# Nanobody variants modelled against a Chitinophagaceae intein

The target was a protein from Chitinophagaceae annotated as an intein, and the sequence used may represent only one domain of it. The site lay mostly on β-strands and mixed hydrophobic, polar and charged side chains. The binder was a 114-residue nanobody (VHH), numbered sequentially along its chain rather than by an antibody scheme. All structures here were computed, so every effect on binding is a prediction and not a measurement.

Target sequence: MFRILLFFFFIFSVHFSNAQQVTVAELRKFMDYDHFRIDTTLKKRGYLLMQKDIDSTSSLYQYSHIDHKEDDKDGRPTVIRSVQYMDVNTEKYSSRLLTYRTYDKDEYKDISVYLLSHNFRCTEKYNFQGAENLVYNSGDQTIRIKIFTTPMGDGRKFTAYEVELGK

Starting nanobody: QVQLVESGGGLVQAEGSLRLSCLVSGDVYSVRQAGWYRQAPGKQREFVARILIGGVLEYADSVRGRFTISKDNSKKTLYLQMGSLQPEDTAVYYCRLISFDIYWGQGTQVTVSS

Modelled complex:
């Protein structure tokens, strides 16, 4: 009886992860996905397309997971986490900048564990315009972390954690 | 809160020069792109020049060689140096900043007389 309860509790605890979180491993996969595959993946997780800005050489998409239960005093929904990517494609230059922003400290702990366990080393730390910047490298791969405080519409302040990938 | 304020517009003769400035107030994290757009009367807003991530410069074909975009991070200011101005350059010029959000300035009028 007791052994069975501990086993079910352990399995249930493993399933406590937030299914709407985007992991660093998934962000790294997104660097190689086309727009439709990213869009489909994020929408299946309940992300909403919040911004789209496209011109002849640049495409920007921003998806957010929002919580209407914590709308601010102006009735605007609270953004819980976001994925933004911007593609630039000219005749001579191609790039993608992918950013995941969360306000969840436990997600940031998971990000830190991933980086350490995948041989990323912090090679730079600096403060710039009120944000802490951490640069992680593993071979030729770079992941940037940015940590800063931002106000919400109701005047409360929250710590934002950004994971940024570029190629 | 972030605001972009353009200045330096005005009336100038053809072949003249102007320097536009865009002051960024507030805290902007993770700037991805900074640039200038313009809108002539009755036309859609069009791209003029921008600084891409990595410092790569891009210009619309109509202004390449005549306009120069630059920035001064210590002054939080984006510049557009406009030379060899023609009447076709007459427009309201807007700065735009892309971070996690997209910001636009209110615009500054440039009028080039023939």
């Amino acid at each position: 009886m007791f052994r069975i309860l501990l086993f079910f509790f352990f399995i249930f605890s493993v399933h406590f992860s937030n299914a709407q979180q985007v992991t660093v491993a998934e962000l790294r996969k997104f660097m190689d996905y086309d727009h439709f595959r990213i869009d489909t993946t994020l929408k299946k997780r309940g992300y909403l397309l919040m911004q789209k800005d496209i011109d002849s050489t640049s495409s920007l998409y921003q998806y957010s997971h929002i919580d209407h239960k914590e709308d601010d005093k102006d009735g605007r929904p609270t953004v819980i986490r976001s994925v933004q990517y911007m593609d630039v494609n000219t005749e001579k230059y191609s790039s993608r900048l992918l950013t995941y922003r969360t306000y969840d400290k436990d997600e940031y702990k998971d990000i830190s564990v991933y980086l350490l366990s995948h041989n990323f080393r912090c090679t730079e730390k600096y403060n710039f315009q009120g944000a802490e910047n951490l640069v992680y490298n593993s071979g030729d791969q770079t992941i940037r972390i940015k940590i800063f405080t931002t106000p919400m519409g109701d005047g409360r302040k929250f710590t934002a954690y950004e994971v940024e990938l570029g190629k | 809160q972030v605001q972009l304020v353009e200045s330096g517009g005005g009336l100038v003769q053809a072949e003249g020069s102007l320097r536009l400035s865009c002051l960024v107030s507030g805290d902007v994290y993770s700037v991805r792109q900074a640039g200038w757009y313009r809108q002539a009367p009755g036309k859609q807003r069009e791209f003029v020049a921008r600084i891409l991530i990595g410092g790569v410069l891009e210009y619309a074909d109509s202004v390449r060689g005549r306009f120069t975009i630059s920035k001064d991070n210590s002054k939080k200011t984006l510049y557009l140096q406009m030379g060899s101005l023609q009447p076709e350059d007459t427009a309201v010029y807007y700065c735009r900043l892309i971070s996690f959000d997209i910001y636009w300035g209110q615009g500054t009028q440039v009028t080039v007389s023939s």

In the starting model, CDR1 reached the target's G130, A131 and F148 through Y29, and its Q84, M86, L97 and T99 through R32. CDR2 lay against the target's V88, Y93 and L97, while CDR3 spanned the strands from D53 to R101. The nanobody's R50 and R96 formed salt bridges with the target's D55 and D53, respectively. Each candidate was made from, and compared with, the best design up to that point, called the current lead.

## F to L at position 100

Changing F to L at position 100 in CDR3 was predicted to destabilize the complex severely, and the starting design remained the current lead. F100 had rested against the target's Q62, S82, Q84, T99 and R101, with a backbone hydrogen bond to Q84. The leucine variant could not be placed reliably. Leucine is hydrophobic but lacks a flat ring, which suggested that greasiness alone did not suit this largely polar patch.

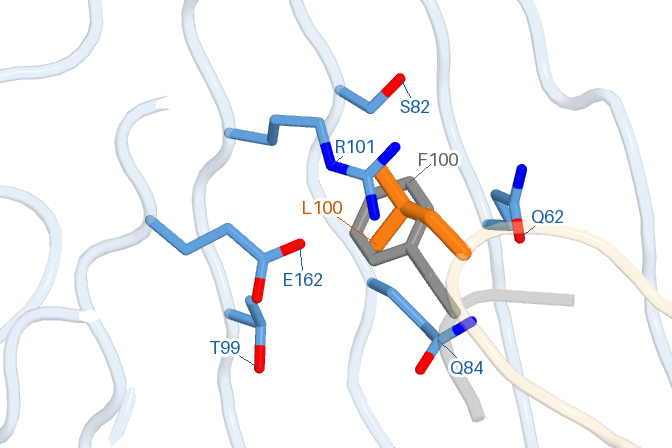
The change of F to L at position 100 is shown near Q62, S82, Q84, T99 and R101, with the old side chain in gray, the new one in orange and target residues in blue. In every panel, a dashed line is a polar contact in that particular model; the text counts only contacts that most of the models share.

## Q to L at position 33 and I to F at position 98

A candidate combining Q to L at position 33 in CDR1 with I to F at position 98 in CDR3 underperformed badly in silico and was dropped. Q33 had only grazed the target's S58 and M86, whereas I98 had been seated against L60 and M86. No dependable pose emerged. Lost polarity or added bulk near M86 could have been responsible, but the changes were not tested separately.

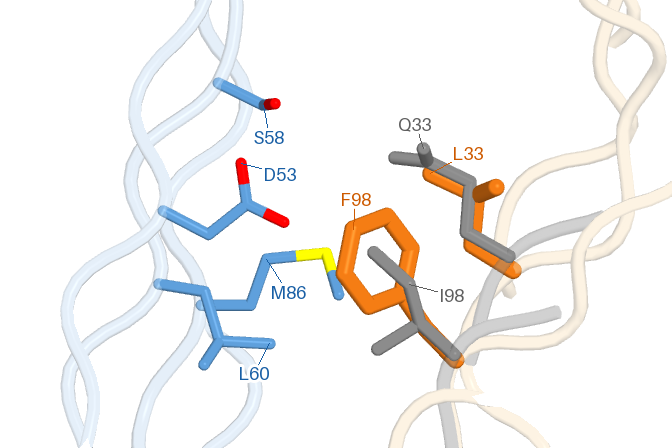
The changes of Q to L at position 33 and I to F at position 98 are shown with the target's D53, S58, L60 and M86.

## V to T at position 56

Predicted binding was weaker with V to T at position 56 in CDR2, so valine was kept. V56 had leaned on the target's Y93, which T56 scarcely reached. Threonine has nearly the same shape but replaces a methyl group with a hydroxyl, probably a poorer partner for the aromatic ring.

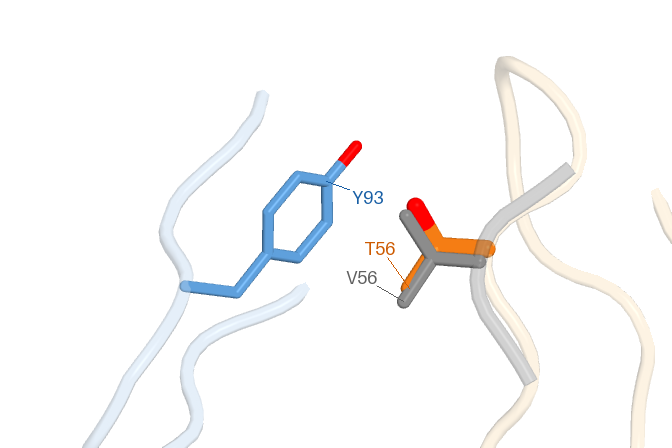
The change of V to T at position 56 is shown beside the target's Y93.

## V to P at position 28 and F to S at position 100

With V to P at position 28 in CDR1 and F to S at position 100, the modelled interface deteriorated sharply, and neither change was retained. V28 had merely brushed the target's Q129, while F100 had covered the patch from Q62 to R101. The variant's placement was uncertain. Losing the ring was a plausible cause given the leucine result, although proline might also have distorted CDR1.

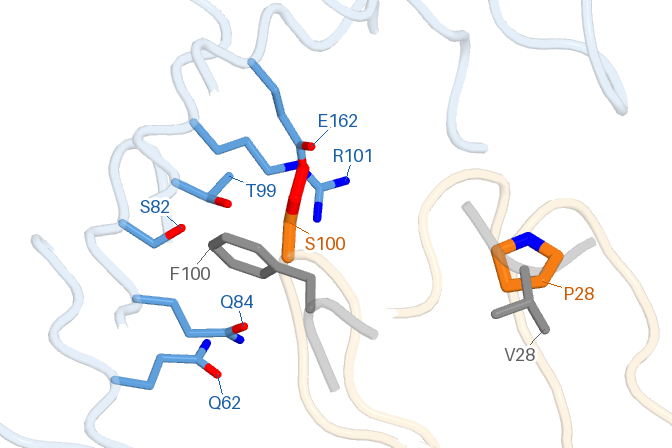
The changes of V to P at position 28 and F to S at position 100 are shown with the target's Q62, S82, Q84, T99 and R101.

## R to H at position 32

The change of R to H at position 32 in CDR1 was predicted to impair binding and was discarded. R32 had hydrogen-bonded to the target's Q84 and T99 while lying against M86 and L97. The histidine variant gave no trustworthy pose. Arginine offers a long aliphatic stem and a hydrogen-bonding tip, and the shorter histidine presumably could not serve both roles.

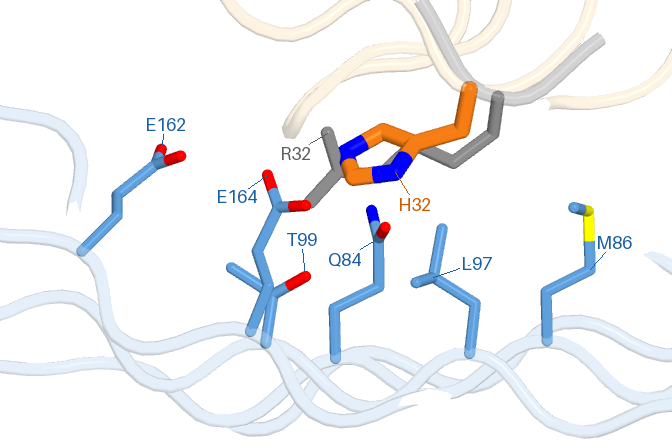
The change of R to H at position 32 is shown with the target's Q84, M86, L97 and T99.

## D to G at position 101

Changing D to G at position 101 in CDR3 left predicted binding essentially unchanged, and the current lead stood. D101 had made only glancing contact with the target's Q51 and Q84, whereas G101 formed a backbone hydrogen bond to Q62. Elsewhere, the nanobody's R32 gained contact with L60 and its I98 with D53, but its L52 left Y93 and its I102 left D53. The aspartate side chain appeared to contribute little.

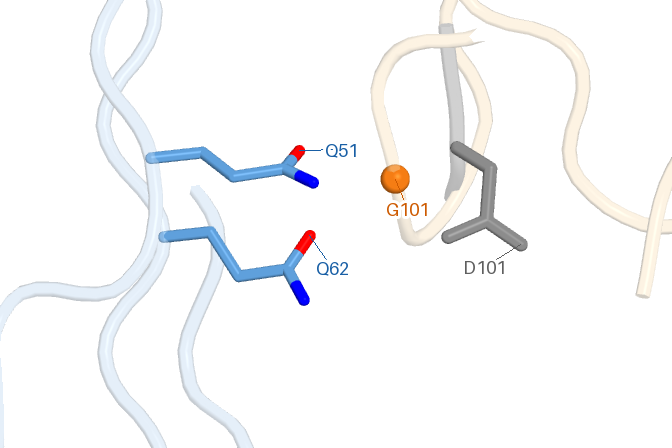
The change of D to G at position 101 is shown with the target's Q51 and Q62.

## I to Y at position 53

The candidate with I to Y at position 53 in CDR2 outperformed the starting design in silico and became the current lead. Both the old and new side chains rested on the target's L97. A broad ring may cover that leucine more fully, but the contacts themselves did not explain the gain.

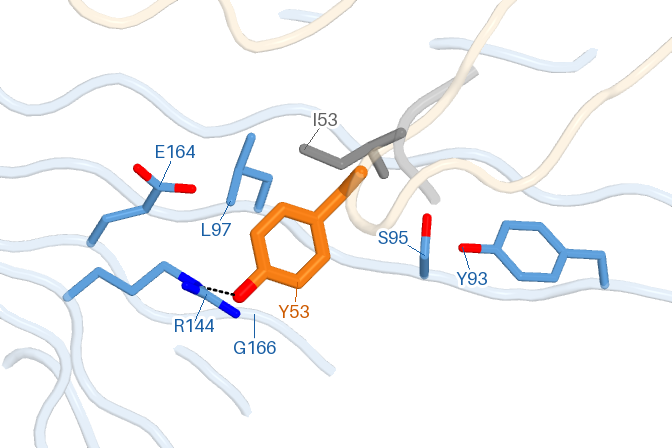
The change of I to Y at position 53 is shown with the target's Y93, S95 and L97.

## F to W at position 100

Changing F to W at position 100 was predicted to stabilize the complex, and tryptophan was carried forward alongside Y53. In the current lead's model, F100 had lain against the target's Q62, S82 and R101. W100 also covered Q84 and T99, as phenylalanine had in the starting model, and kept the backbone hydrogen bond to Q84. The larger ring probably filled this patch more completely.

Elsewhere, the nanobody's D27 and V28 engaged Q129, and its Y53 gained a backbone hydrogen bond to Y93. Its R32 lost a salt bridge to E162, and its I98 lost contact with L60.

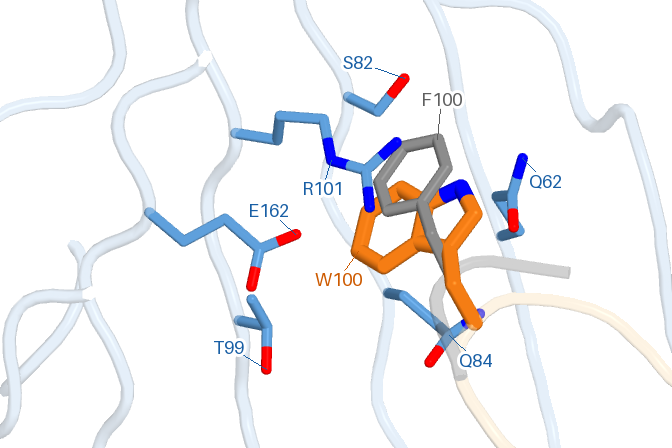
The change of F to W at position 100 is shown with the target's Q62, S82, Q84, T99 and R101.

## Y to R at position 53

The modelled interface deteriorated with Y to R at position 53, so tyrosine stayed. Arginine preserved the contact with the target's L97 and formed a salt bridge with E164, but lost the backbone hydrogen bond to Y93. It also brought positive charge close to the target's R144 and K146, and that repulsion may have outweighed the new ion pair. The contacts from the nanobody's D27 and V28 to Q129 disappeared as well.

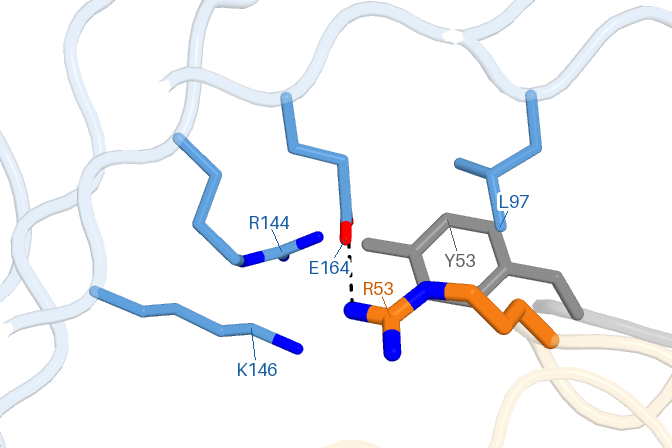
The change of Y to R at position 53 is shown with the target's L97, R144, K146 and E164, with the old binder laid onto the new pose.

## W to E at position 100

Predicted binding was far weaker with W to E at position 100, and the change was rejected. Glutamate formed a salt bridge with the target's R101 but gave up the contacts with Q62, S82, Q84 and T99, including the backbone hydrogen bond. CDR1 contacts also shifted, with those to Q129 and A131 lost and others to T150 and E162 gained. A complementary charge apparently could not replace broad aromatic coverage.

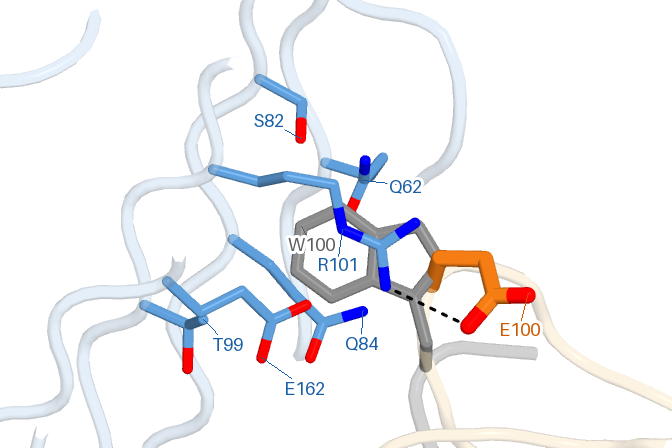
The change of W to E at position 100 is shown with the target's Q62, S82, Q84, T99 and R101.

## S to R at position 30 and W to F at position 100

Together, S to R at position 30 in CDR1 and W to F at position 100 were predicted to impair binding greatly, and the current lead was kept. S30 had sat at the fringe of the target's K146 and E164, and W100 had covered its usual patch. No reliable pose was found. Earlier designs had docked with F100, which cast suspicion on a bulky cation near K146, but the arginine was never tested alone.

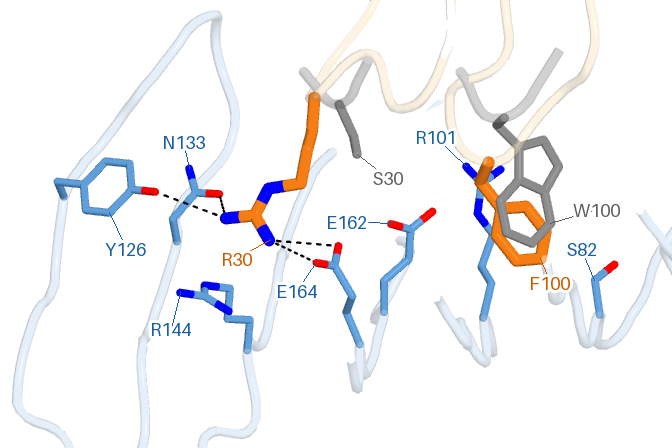
The changes of S to R at position 30 and W to F at position 100 are shown with the target's S82, R101, R144, E162 and E164.

## Y to H at position 29

The candidate with Y to H at position 29 in CDR1 performed about as well as the current lead in silico and did not replace it. Y29 had hydrogen-bonded to the target's R101 and E162 and lain against A131, K146, F148 and E162. H29 retained A131 and F148 and made a backbone hydrogen bond to K146, while the nanobody's R32 gained a salt bridge to E164. These losses and gains seemed to balance.

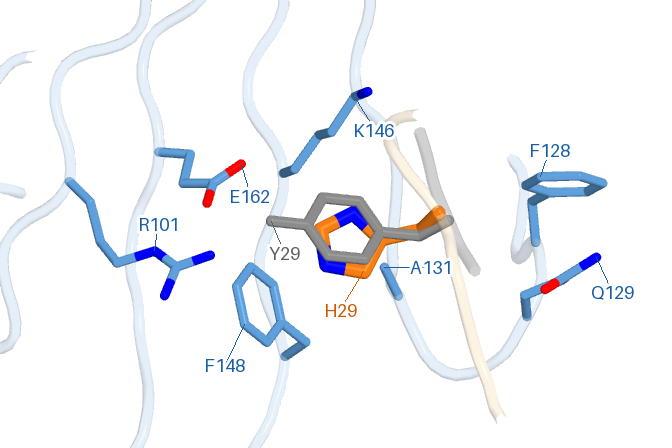
The change of Y to H at position 29 is shown with the target's R101, A131, K146, F148 and E162.

## Q to K at position 33

The modelled interface improved with Q to K at position 33, making this candidate the current lead. Q33 had hydrogen-bonded to the target's S58 and rested on M86. K33 kept these contacts and added salt bridges to D53 and D55, plus a hydrogen bond to the D53 backbone. Lysine probably suited the spot because it reached an acidic cluster without sacrificing what glutamine provided.

Nearby, the nanobody's R32 gained contacts with L60 and E164, and its R50 traded a hydrogen bond to T57 for packing against D55. Its D27 and V28 lost touch with Q129.

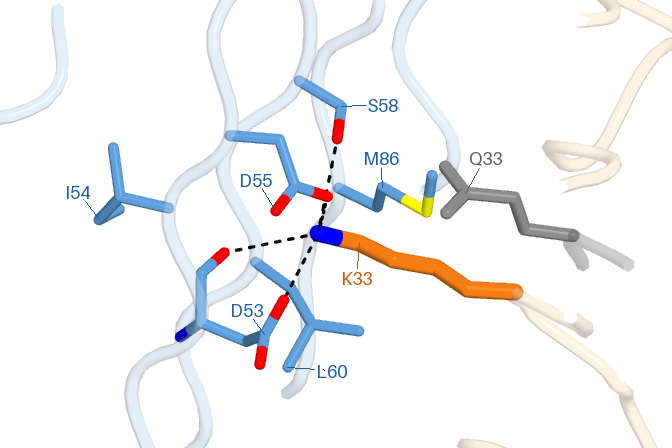
The change of Q to K at position 33 is shown with the target's D53, D55, S58 and M86.

## R to N at position 32 and S to F at position 99

Pairing R to N at position 32 with S to F at position 99 in CDR3 was predicted to destabilize the complex greatly, and both changes were abandoned. R32 had spanned the target's L60, M86 and L97, hydrogen-bonded to Q84 and T99, and paired with E164. The nanobody's S99 had made a backbone hydrogen bond to Q84. The variant had no credible pose. Shortening residue 32 echoed the histidine result, though crowding by phenylalanine could also have contributed.

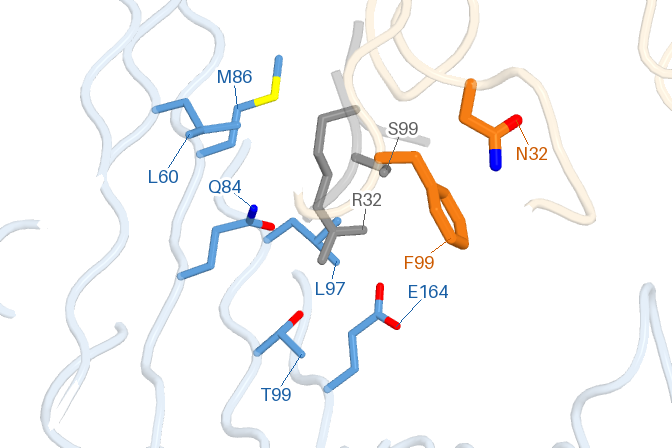
The changes of R to N at position 32 and S to F at position 99 are shown with the target's Q84, M86, L97, T99 and E164, with the variant laid onto the earlier design's pose.

## Y to H at position 29 and I to V at position 98

Predicted binding was stronger when Y to H at position 29 was combined with I to V at position 98, and both entered the current lead. Y29 had touched the target's G130, A131 and F148, whereas H29 lay against F128, A131 and F148 and formed a backbone hydrogen bond to K146. I98 had pressed on the target's D53, but V98 only skimmed D53 and L60. The nanobody's D27 and framework residue K76 gained contacts with Q129.

The smaller valine may have eased crowding near K33. However, valine was never tested alone, and histidine had been neutral only in a design lacking K33, so neither could be given the credit.

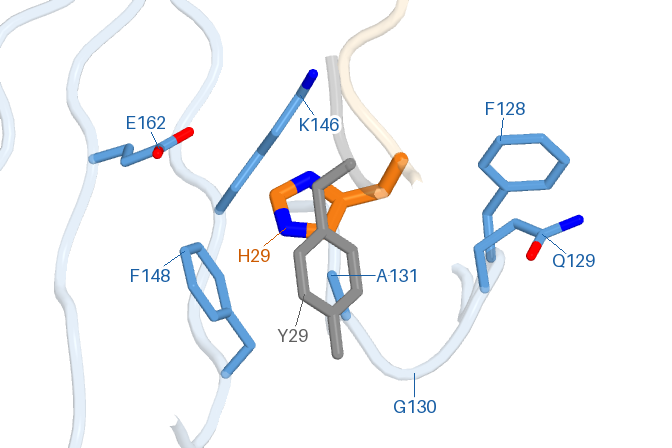
The change of Y to H at position 29 is shown with the target's F128, G130, A131, K146 and F148.

## S to P at position 99

Changing S to P at position 99 had no appreciable effect on predicted binding, and serine was retained. Proline, which has no backbone NH, lost the hydrogen bond to the target's Q84 and made only faint contact there. The neighbouring W100 gained a backbone hydrogen bond to Q84, possibly compensating, and exchanged its backbone hydrogen bond to Q62 for a side-chain one. The nanobody's S30 lost a hydrogen bond to K146, while its R32 was no longer close to that like charge.

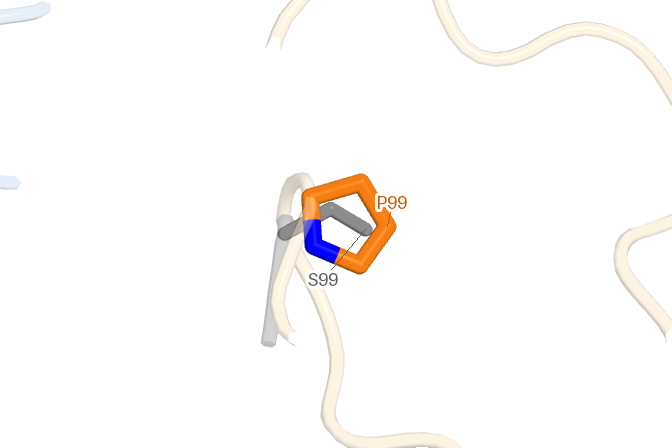
The change of S to P at position 99 is shown, with no target residue close enough to be drawn.

## The resulting design

The best design overall carried Y to H at position 29, Q to K at position 33, I to Y at position 53, I to V at position 98 and F to W at position 100. It far outperformed the starting nanobody in silico, and its interface was predicted with confidence.

Final nanobody: QVQLVESGGGLVQAEGSLRLSCLVSGDVHSVRKAGWYRQAPGKQREFVARILYGGVLEYADSVRGRFTISKDNSKKTLYLQMGSLQPEDTAVYYCRLVSWDIYWGQGTQVTVSS

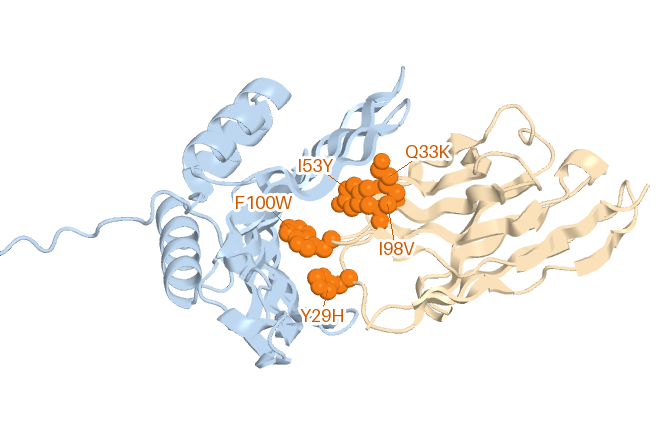
The whole final complex is shown with the target in pale blue, the binder in pale orange and the side chains that differ from the start as orange spheres.

## What the predictions favored for this target

The predictions favored a large aromatic side chain at nanobody position 100, with tryptophan the best tested, over the target's Q62, S82, Q84, T99 and R101. They favored arginine at position 32, where a long side chain could cross M86 and L97 and bond to Q84 and T99. The target's acidic D53 and D55 were suited by cations, supplied by the nanobody's K33, R50 and R96. In CDR2, tyrosine was preferred at position 53 against L97, and nonpolar valine at position 56 against Y93. Position 29 accepted either tyrosine or histidine against A131 and F148, while positions 99 and 101 tolerated proline and glycine, respectively. Valine at position 98 was supported only in combination with H29.

The predictions argued against non-aromatic residues at position 100, shorter side chains at position 32, a polar replacement at position 56 and positive charge near the target's R144 and K146. A new salt bridge was favored when it added to existing contacts, as at position 33, but not when it displaced broad packing or brought like charges together.